# Changing an antibody Fv against an Acinetobacter DUF551 protein

One phenylalanine on a target strand meets four aromatic side chains of the starting antibody, two from each chain. Beside it runs a loop rich in charged residues. The target is a DUF551 domain-containing protein from Acinetobacter, possibly just one domain of it. Every structure and binding effect described here is predicted by computation, not measured.

Target: MIDLEQERKDFEEQWKVLGGHLLYVEWTTDHMYSLSATANALSKSDRISLFNAINTAWGLWVVQANQKKSVIDSLKAQLGQLDKVWISVDFMLPNEGEKVLIMIGDEQTVAEKCNVFGFIDVIDREALRTDLITYWMPLPKSPVKEGD

Starting Fv: VH: EVQLQESGPSLVKPSQTLSLTCSVTGDSIIIRWWSWIRKFPGNKLEYMGYIPSKEETIYHPSLKSRISITRDTSKNQYYLQLNSVTTEDTATYYCARFAGPYWGQGTSVTVSS VL: DIVLTQSPATLSVTPGDSVSLSCRASQSSGKYLHWYQQKSHESPRLLIKYVSELSSGIPSRFSGSGSGTDFTLSINSVETEDFGMYFCQQYINLIVTFGGGTKLEIK

Predicted structure:
């Protein structure tokens, strides 16, 4: 779900850039705008025009924000699936210093990418036989400790 | 615990081939890089060569014409052959996991008539 | 030519002294420089890997530093078990090279 309070802040900033103001409206618990008491200084026609203009603009903003979030969530899901698959060393290699899970022979172990040696183990930091390393994948993120 | 042990002759005649074996226990030789080093009288060390892959062996340039390092993964052993030895090859020979903390005890080899 | 020059060749000290051993490389290998200790009748012992990383089980009185072509092994408050030979090792262009060594001996 989108963050309506953050979206409100961003919308109101753009509303002001376009020459709008917030003097005669107030934000409601329904996440829309209503006329404030100060709006009584405006004609009936001006009050109706303002109410319609700001709530129409806000509605369009929310539609656009939801569409953007849907695309971002889909891209994040696709990236998460890449983090769960083995990557061939013939396709791409990790960056220097990156700790990754490797397949070496028939075994899985953690190694660090070293441009000088290919890969080194993480315990003794010694060179591993690169010709036996076929696949790698990123390590899962560490669990978040309570109290941080 | 990783252990390396050199074995082979302690005396070799000039012009013969020195052959040494390194037996490895506590680790498989398959996934690591393995090396031979020697210490001359006078406490000078020479890195003779190492095996970093199935198809590649790297040797000190001064030894390249007469050295061979090979392995037998089924026996968990690797080997040094040094051809055409002279008295200048008298040294203590060590096997070691490449550039790491695991070394054999060393074996003293004398080249003499 | 890949050369590691260690100085001094011999260093005579009293237990409790702090010392620094120099290793100068003819070419830089980036961070590939290791330090080994070899006591009489023992195999070499890895002290420091990658310039400054203390190897497992090595006392904290040992430390390594340096960059480019100039590297230093430091021993803070030498103990009687520290006497022996010290070697630096470099990997560059597939070749592994040892320095000529520094002998640390009791005064």
């Amino acid at each position: 779900m989108i963050d309506l309070e953050q979206e409100r802040k961003d919308f109101e900033e753009q509303w002001k850039v376009l020459g709008g103001h917030l003097l005669y409206v107030e934000w409601t618990t329904d996440h829309m705008y209503s006329l404030s008491a100060t709006a009584n200084a405006l004609s009936k026609s001006d009050r109706i025009s303002l109410f319609n203009a700001i709530n129409t603009a806000w509605g369009l903003w929310v539609v656009q924000a939801n569409q953007k979030k849907s695309v971002i969530d889909s891209l994040k899901a696709q990236l998460g699936q890449l983090d769960k698959v083995w990557i061939s060393v013939d396709f791409m290699l990790p960056n220097e210093g990156e700790k990754v899970l490797i397949m070496i022979g028939d075994e899985q172990t953690v190694a660090e990418k070293c441009n000088v040696f290919g890969f080194i183990d993480v315990i003794d930091r010694e060179a591993l036989r690169t010709d036996l390393i076929t696949y790698w994948m990123p390590l899962p993120k560490s669990p978040v400790k309570e109290g941080d | 615990e990783v252990q390396l042990q050199e074995s082979g002759p302690s005396l070799v005649k000039p012009s013969q081939t020195l052959s040494l074996t390194c037996s490895v226990t506590g680790d498989s030789i398959i996934i690591r890089w393995w090396s031979w080093i020697r210490k001359f009288p006078g406490n000078k060390l020479e890195y003779m060569g190492y095996i970093p892959s199935k198809e590649e062996t790297i040797y000190h340039p001064s030894l390249k014409s007469r050295i061979s390092i090979t392995r037998d993964t089924s026996k968990n052993q690797y080997y040094l052959q040094l051809n055409s030895v002279t008295t200048e090859d008298t040294a203590t020979y060590y096997c070691a996991r490449f550039a790491g903390p695991y070394w054999g005890q060393g074996t003293s080899v004398t080249v003499s008539s | 030519d890949i050369v590691l020059t260690q100085s001094p060749a011999t260093l005579s000290v009293t237990p409790g002294d702090s010392v620094s051993l120099s290793c100068r490389a003819s070419q830089s290998s980036g961070k590939y420089l290791h330090w080994y200790q070899q006591k009489s009748h023992e195999s070499p012992r890895l002290l420091i890997k990658y310039v400054s990383e203390l190897s497992s089980g090595i006392p904290s009185r040992f430390s390594g530093s340096g960059s480019g072509t100039d590297f230093t092994l430091s021993i803070n408050s030498v103990e009687t078990e520290d006497f022996g030979m010290y070697f630096c090792q470099q990997y560059i262009n597939l070749i592994v090279t040892f320095g000529g060594g520094t002998k640390l001996e009791i005064k």

Numbering is sequential along each chain. The phenylalanine is target F117, and the loop includes D121 and D124 through R129. Each candidate is built from the running best and compared with it.

## Heavy-chain R32L and G100I, light-chain Y50M

Heavy-chain R32, in CDR-H1, forms a salt bridge with target D121 and lies against L128, while G100 grazes target E126. Light-chain Y50 rests on target R125 and hydrogen-bonds to its backbone. The candidate brings a large predicted loss and cannot be placed reliably. Removing two polar contacts may contribute.

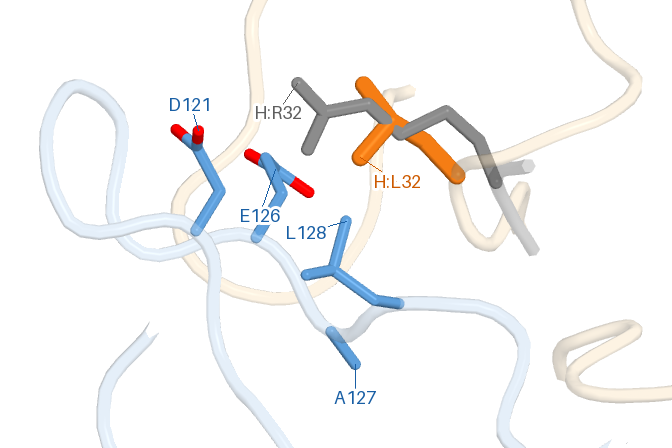
Heavy-chain R32L near target D121 and L128, with the old side chain gray, the new one orange and target residues blue. The close-ups each come from a single predicted structure, whose polar contacts are dashed; the text goes by what most predictions agree on, which may be fewer bonds.

## Heavy-chain P52E and R97H

P52 only brushes target R129 and D131; R97, in CDR-H3, forms salt bridges with target D124 and E126. These changes are predicted to be very damaging, leaving the pose uncertain. Histidine, shorter and mostly neutral, probably cannot hold both carboxylates.

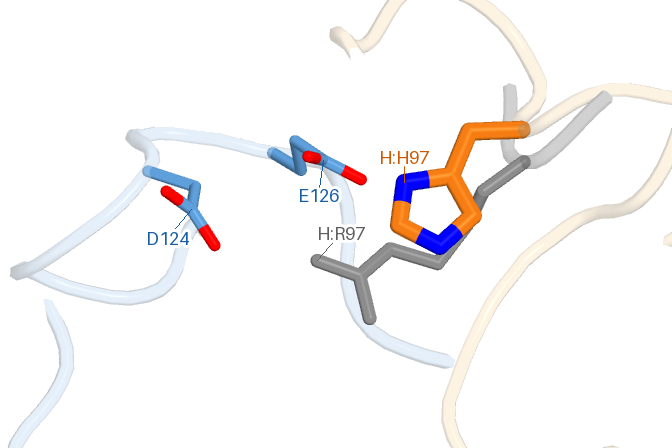
Heavy-chain R97H with target D124 and E126.

## Heavy-chain A99M

A99, in CDR-H3, has no steady contact. The change is predicted to boost binding and becomes the running best. M99 lies against target E126 and makes a backbone hydrogen bond to it. Heavy-chain R97 gains packing with target E126, and F98 with A127, suggesting that the longer side chain helps seat the whole CDR.

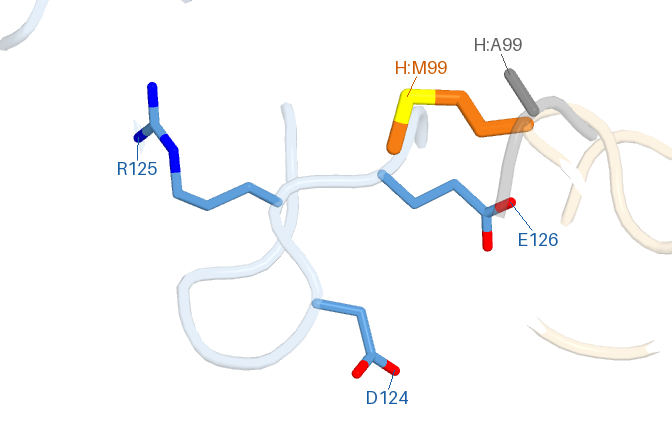
Heavy-chain A99M beside target D124, R125 and E126.

## Heavy-chain E56K and M99Q

E56 makes no lasting contact, whereas M99 engages target E126. The result is a predicted loss. K56 also stays clear, and Q99 contacts target F117 instead of E126, with which heavy-chain R97 loses its packing. The weakened hold on E126 is the likelier cause.

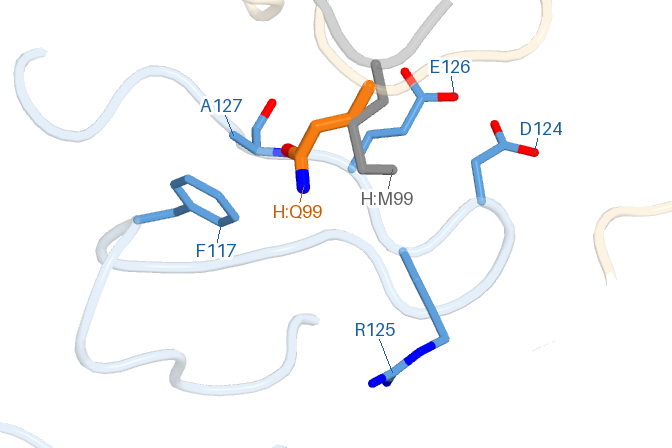
Heavy-chain M99Q near target F117 and E126.

## Heavy-chain R32W and K54W, light-chain Y91L

Heavy-chain R32 pairs with target D121, and K54 makes a backbone hydrogen bond to target D131. Light-chain Y91 touches target V116 and F117. The combination is predicted to diminish binding sharply. W32 covers D121 and L128 without a salt bridge, W54 only skims the target, and L91 keeps F117 alone. A new salt bridge from light-chain K31 to target E96 apparently cannot compensate.

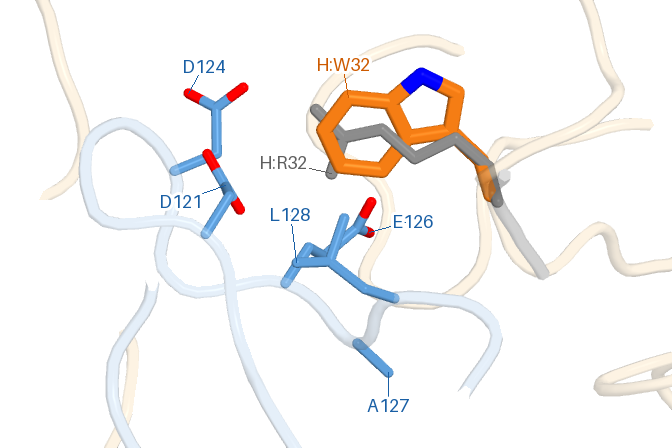
Heavy-chain R32W near target D121 and L128.

## Heavy-chain R32H, light-chain Y50N

R32 holds target D121, while Y50 now spans target F117 and R125. This pair is predicted to be very harmful, and no dependable pose emerges. Both replacements are shorter and may fail to reach those partners.

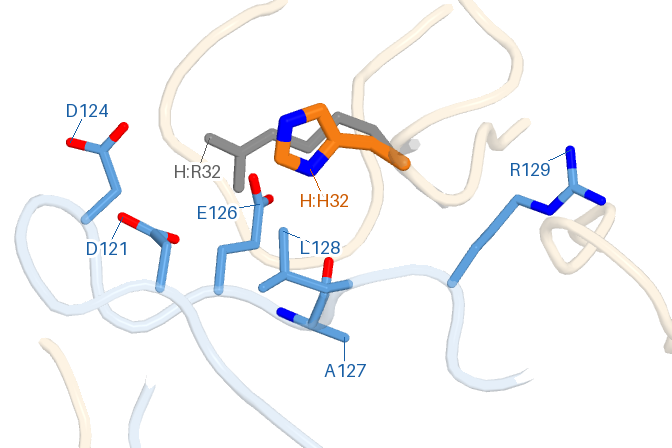
Heavy-chain R32H with target D121 and L128.

## Light-chain Y32R

This CDR-L1 tyrosine lies across target C114, V116 and F117. Changing it alone gives a large predicted loss, with no trustworthy placement. The nonpolar patch probably suits a ring better than a flexible, charged side chain.

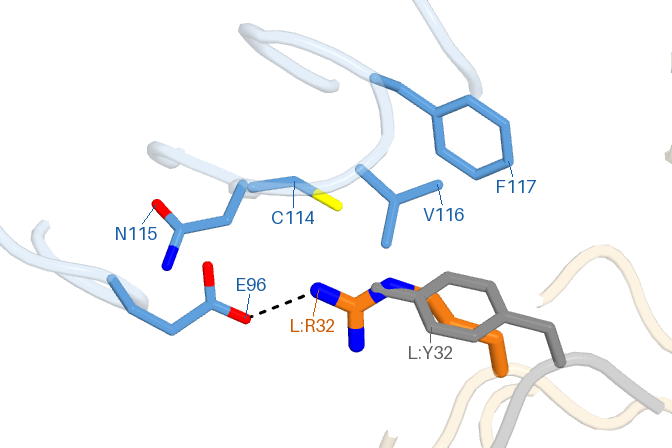
Light-chain Y32R near target C114, V116 and F117.

## Heavy-chain F98Y, light-chain E53M

F98 sits against target F117 and A127, and E53 forms a salt bridge with target R125. Predicted binding falls steeply, and the pose is unresolved. A crowded hydroxyl, the missing charge pair, or both could be responsible.

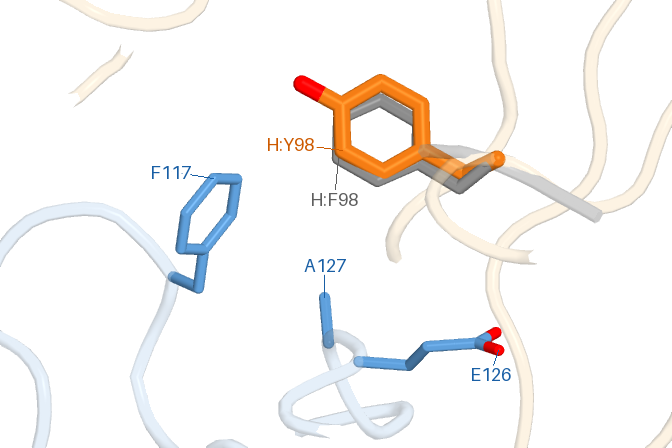
Heavy-chain F98Y with target F117, E126 and A127.

## Heavy-chain F98R

Here the ring contacting target F117 and A127 is changed alone. Arginine is predicted to be highly damaging, and the Fv cannot be positioned with confidence. Both replacements tried here add polarity and length, which this nonpolar spot may not accept.

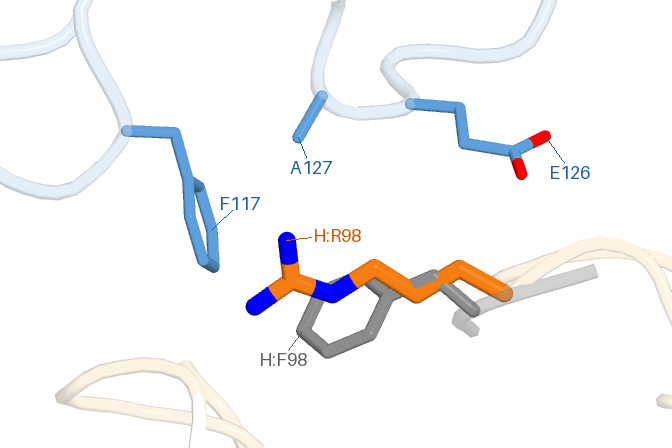
Heavy-chain F98R beside target F117 and A127.

## Heavy-chain I30L and R32Y

I30 makes a backbone hydrogen bond to target R129, and R32 contacts target D121 and L128. The pair yields a predicted gain, and both changes enter the running best. L30 keeps its bond and reaches target L132, while Y32 lies against D121 and L128 and hydrogen-bonds to D121. Heavy-chain I31 gains contact with target L128, and framework R71 with target R129. Broader packing may outweigh the lost salt bridge, though neither change is isolated.

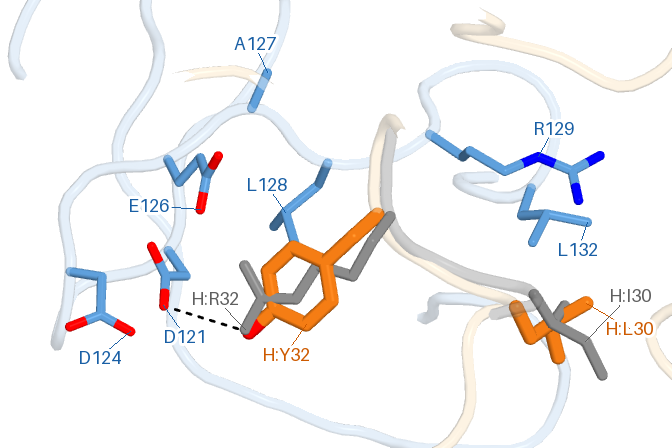
Heavy-chain I30L and R32Y with target D121, L128, R129 and L132.

## Heavy-chain E56K, light-chain K49N

E56 is out of contact, and framework K49 hydrogen-bonds to the backbone of target D124. The changes are predicted to be tolerated, with no clear gain, so the running best stands. K56 remains free and N49 only grazes target D124 and R125, suggesting the bond is dispensable.

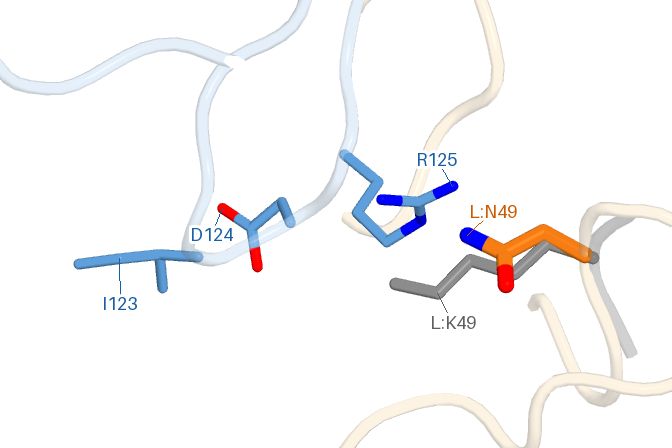
Light-chain K49N near target D124 and R125.

## Heavy-chain P52A and M99R, light-chain Y50F

P52 is marginal to the interface, M99 lies on target E126, and Y50 contacts target F117 and R125. A large predicted loss follows. A52 stays marginal, and R99 keeps only the backbone bond. F50 still touches R125 but loses F117 and the hydrogen bond. Heavy-chain Y32 and W33 also loosen their hold on target D121 and L128, respectively. New contacts with target D124, T130 and D131 seem insufficient to offset this.

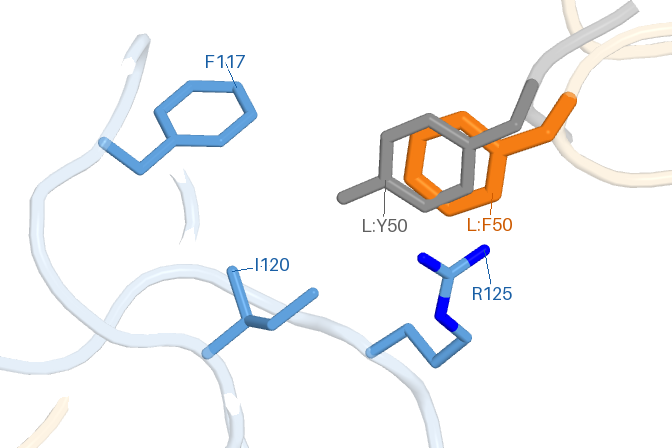
Light-chain Y50F with target F117, I120 and R125.

## Heavy-chain Y32I

Y32 covers target D121 and L128 and hydrogen-bonds to D121. Isoleucine alone is predicted to diminish binding greatly, leaving no reliable pose. The short, branched side chain probably cannot span the same surface.

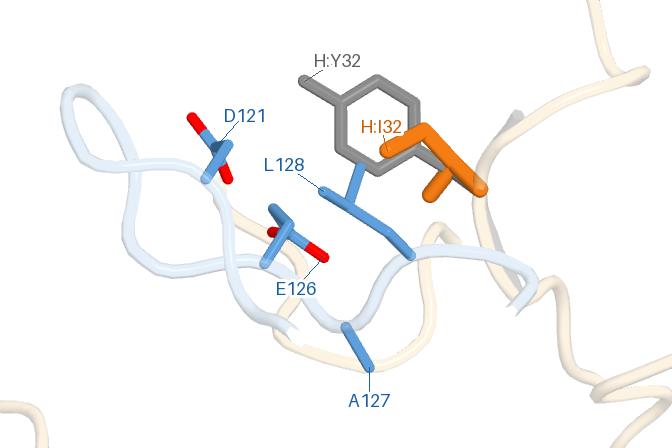
Heavy-chain Y32I near target D121 and L128.

## Heavy-chain P52T, light-chain K31Y and Y50S

P52 brushes target R129 and D131, K31 sits near the like charge of target R125, and Y50 bridges target F117 and R125. The candidate is predicted to be severely harmful, and its placement is uncertain. Losing the Y50 ring may outweigh any relief of repulsion.

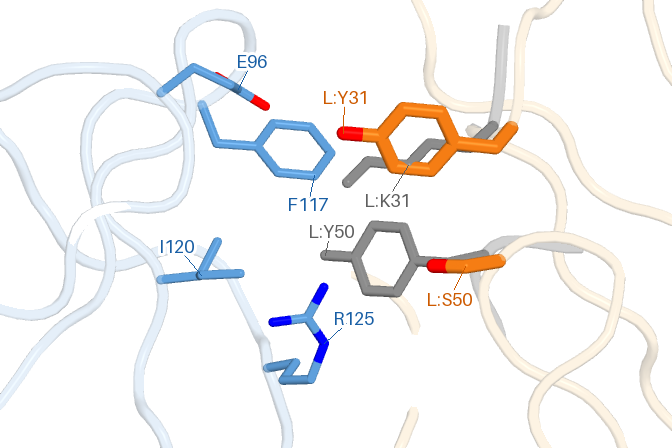
Light-chain K31Y and Y50S with target E96, F117 and R125.

## Heavy-chain Y32N and W33F

Y32 contacts target D121 and L128. W33 touches target F117 and A127 through R129, and hydrogen-bonds to the L128 backbone. Together the changes bring a large predicted loss. N32 hardly reaches the loop, F33 gives up F117 and the hydrogen bond, and light-chain Y50 loses F117 too. The smaller residues likely underfill the interface.

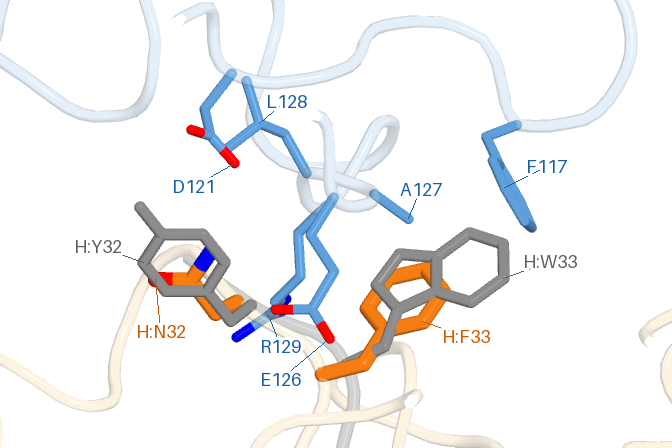
Heavy-chain Y32N and W33F near target F117, D121 and L128.

## Heavy-chain I31Q, S53E and R97H

I31 contacts target I104 and L128 and pairs backbones with R129. S53 touches target D131, and R97 bridges target D124 and E126. The set is predicted to be very damaging, with no credible pose. Polarity beside I104, an acid beside D131 and the missing arginine could each contribute.

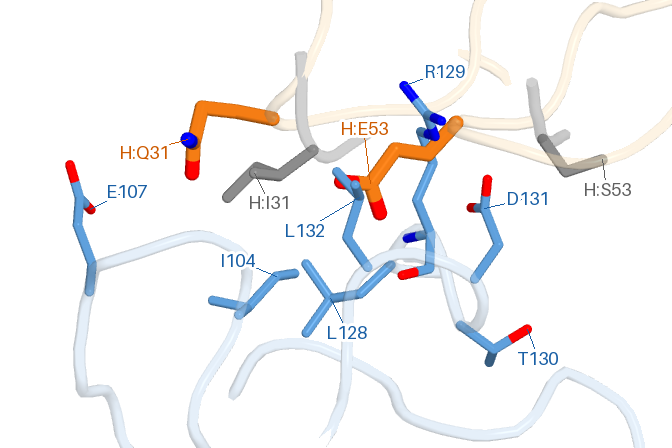
Heavy-chain I31Q and S53E with target I104, L128, R129 and D131.

## Heavy-chain P101K, light-chain Y91K and I95L

P101 rests against target E126, Y91 touches target V116 and F117, and I95 has no steady contact. The changes are predicted to be advantageous, and all three join the running best. K101 forms a salt bridge with target D124, K91 retains F117, and L95 stays clear. Heavy-chain M99 gains target F117, although heavy-chain Y32 loses its hydrogen bond to target D121. The added charge pair plausibly helps, but no change is tested alone.

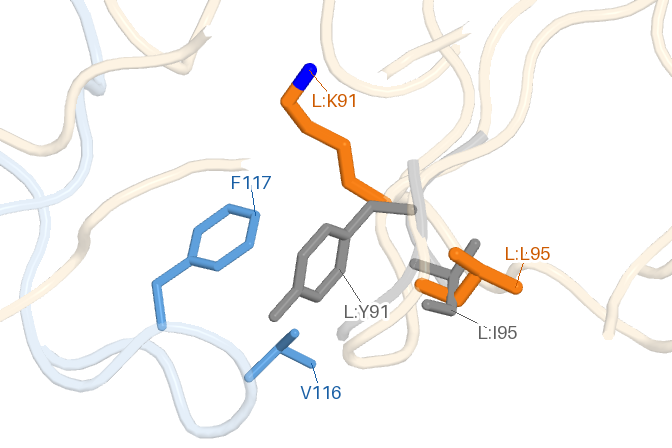
Light-chain Y91K and I95L with target V116 and F117.

## The final design

The best design overall carries heavy-chain I30L, R32Y, A99M and P101K, plus light-chain Y91K and I95L. It shows a large predicted gain over the start, with a confidently modelled interface.

Final Fv: VH: EVQLQESGPSLVKPSQTLSLTCSVTGDSILIYWWSWIRKFPGNKLEYMGYIPSKEETIYHPSLKSRISITRDTSKNQYYLQLNSVTTEDTATYYCARFMGKYWGQGTSVTVSS VL: DIVLTQSPATLSVTPGDSVSLSCRASQSSGKYLHWYQQKSHESPRLLIKYVSELSSGIPSRFSGSGSGTDFTLSINSVETEDFGMYFCQQKINLLVTFGGGTKLEIK

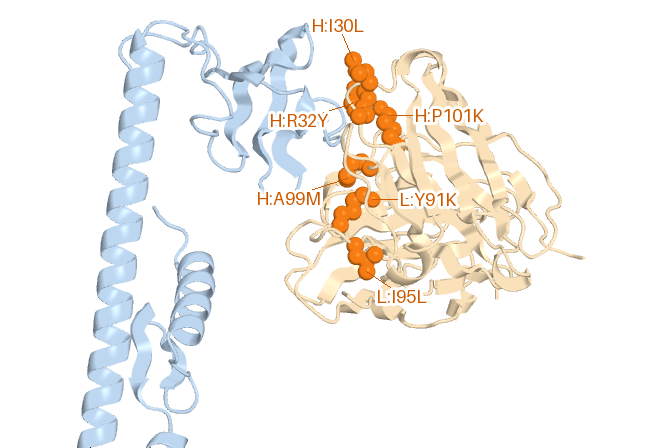
The final complex, with the target pale blue, the binder pale orange and side chains that differ from the start as orange spheres.

## What this target wants

Around target F117, the predictions favor aromatic rings at heavy-chain W33 and F98 and light-chain Y32 and Y50. Arginine in place of heavy-chain F98 or light-chain Y32 is strongly disfavored, while light-chain position 91 can accept lysine.

At target D124 and E126, they favor long, positive side chains at heavy-chain 97 and 101, with methionine at 99. Target R125 is met by light-chain Y50 and E53. Near target I104, L128 and L132, they favor aliphatic residues at heavy-chain 30 and 31 and tyrosine at 32, along with backbone hydrogen bonds to the loop. Heavy-chain 56 and light-chain 49 appear permissive.

The predictions argue against shortening heavy-chain 32. Replacing heavy-chain W33 or R97 or light-chain Y50 also looks risky, although that evidence comes only from combined changes.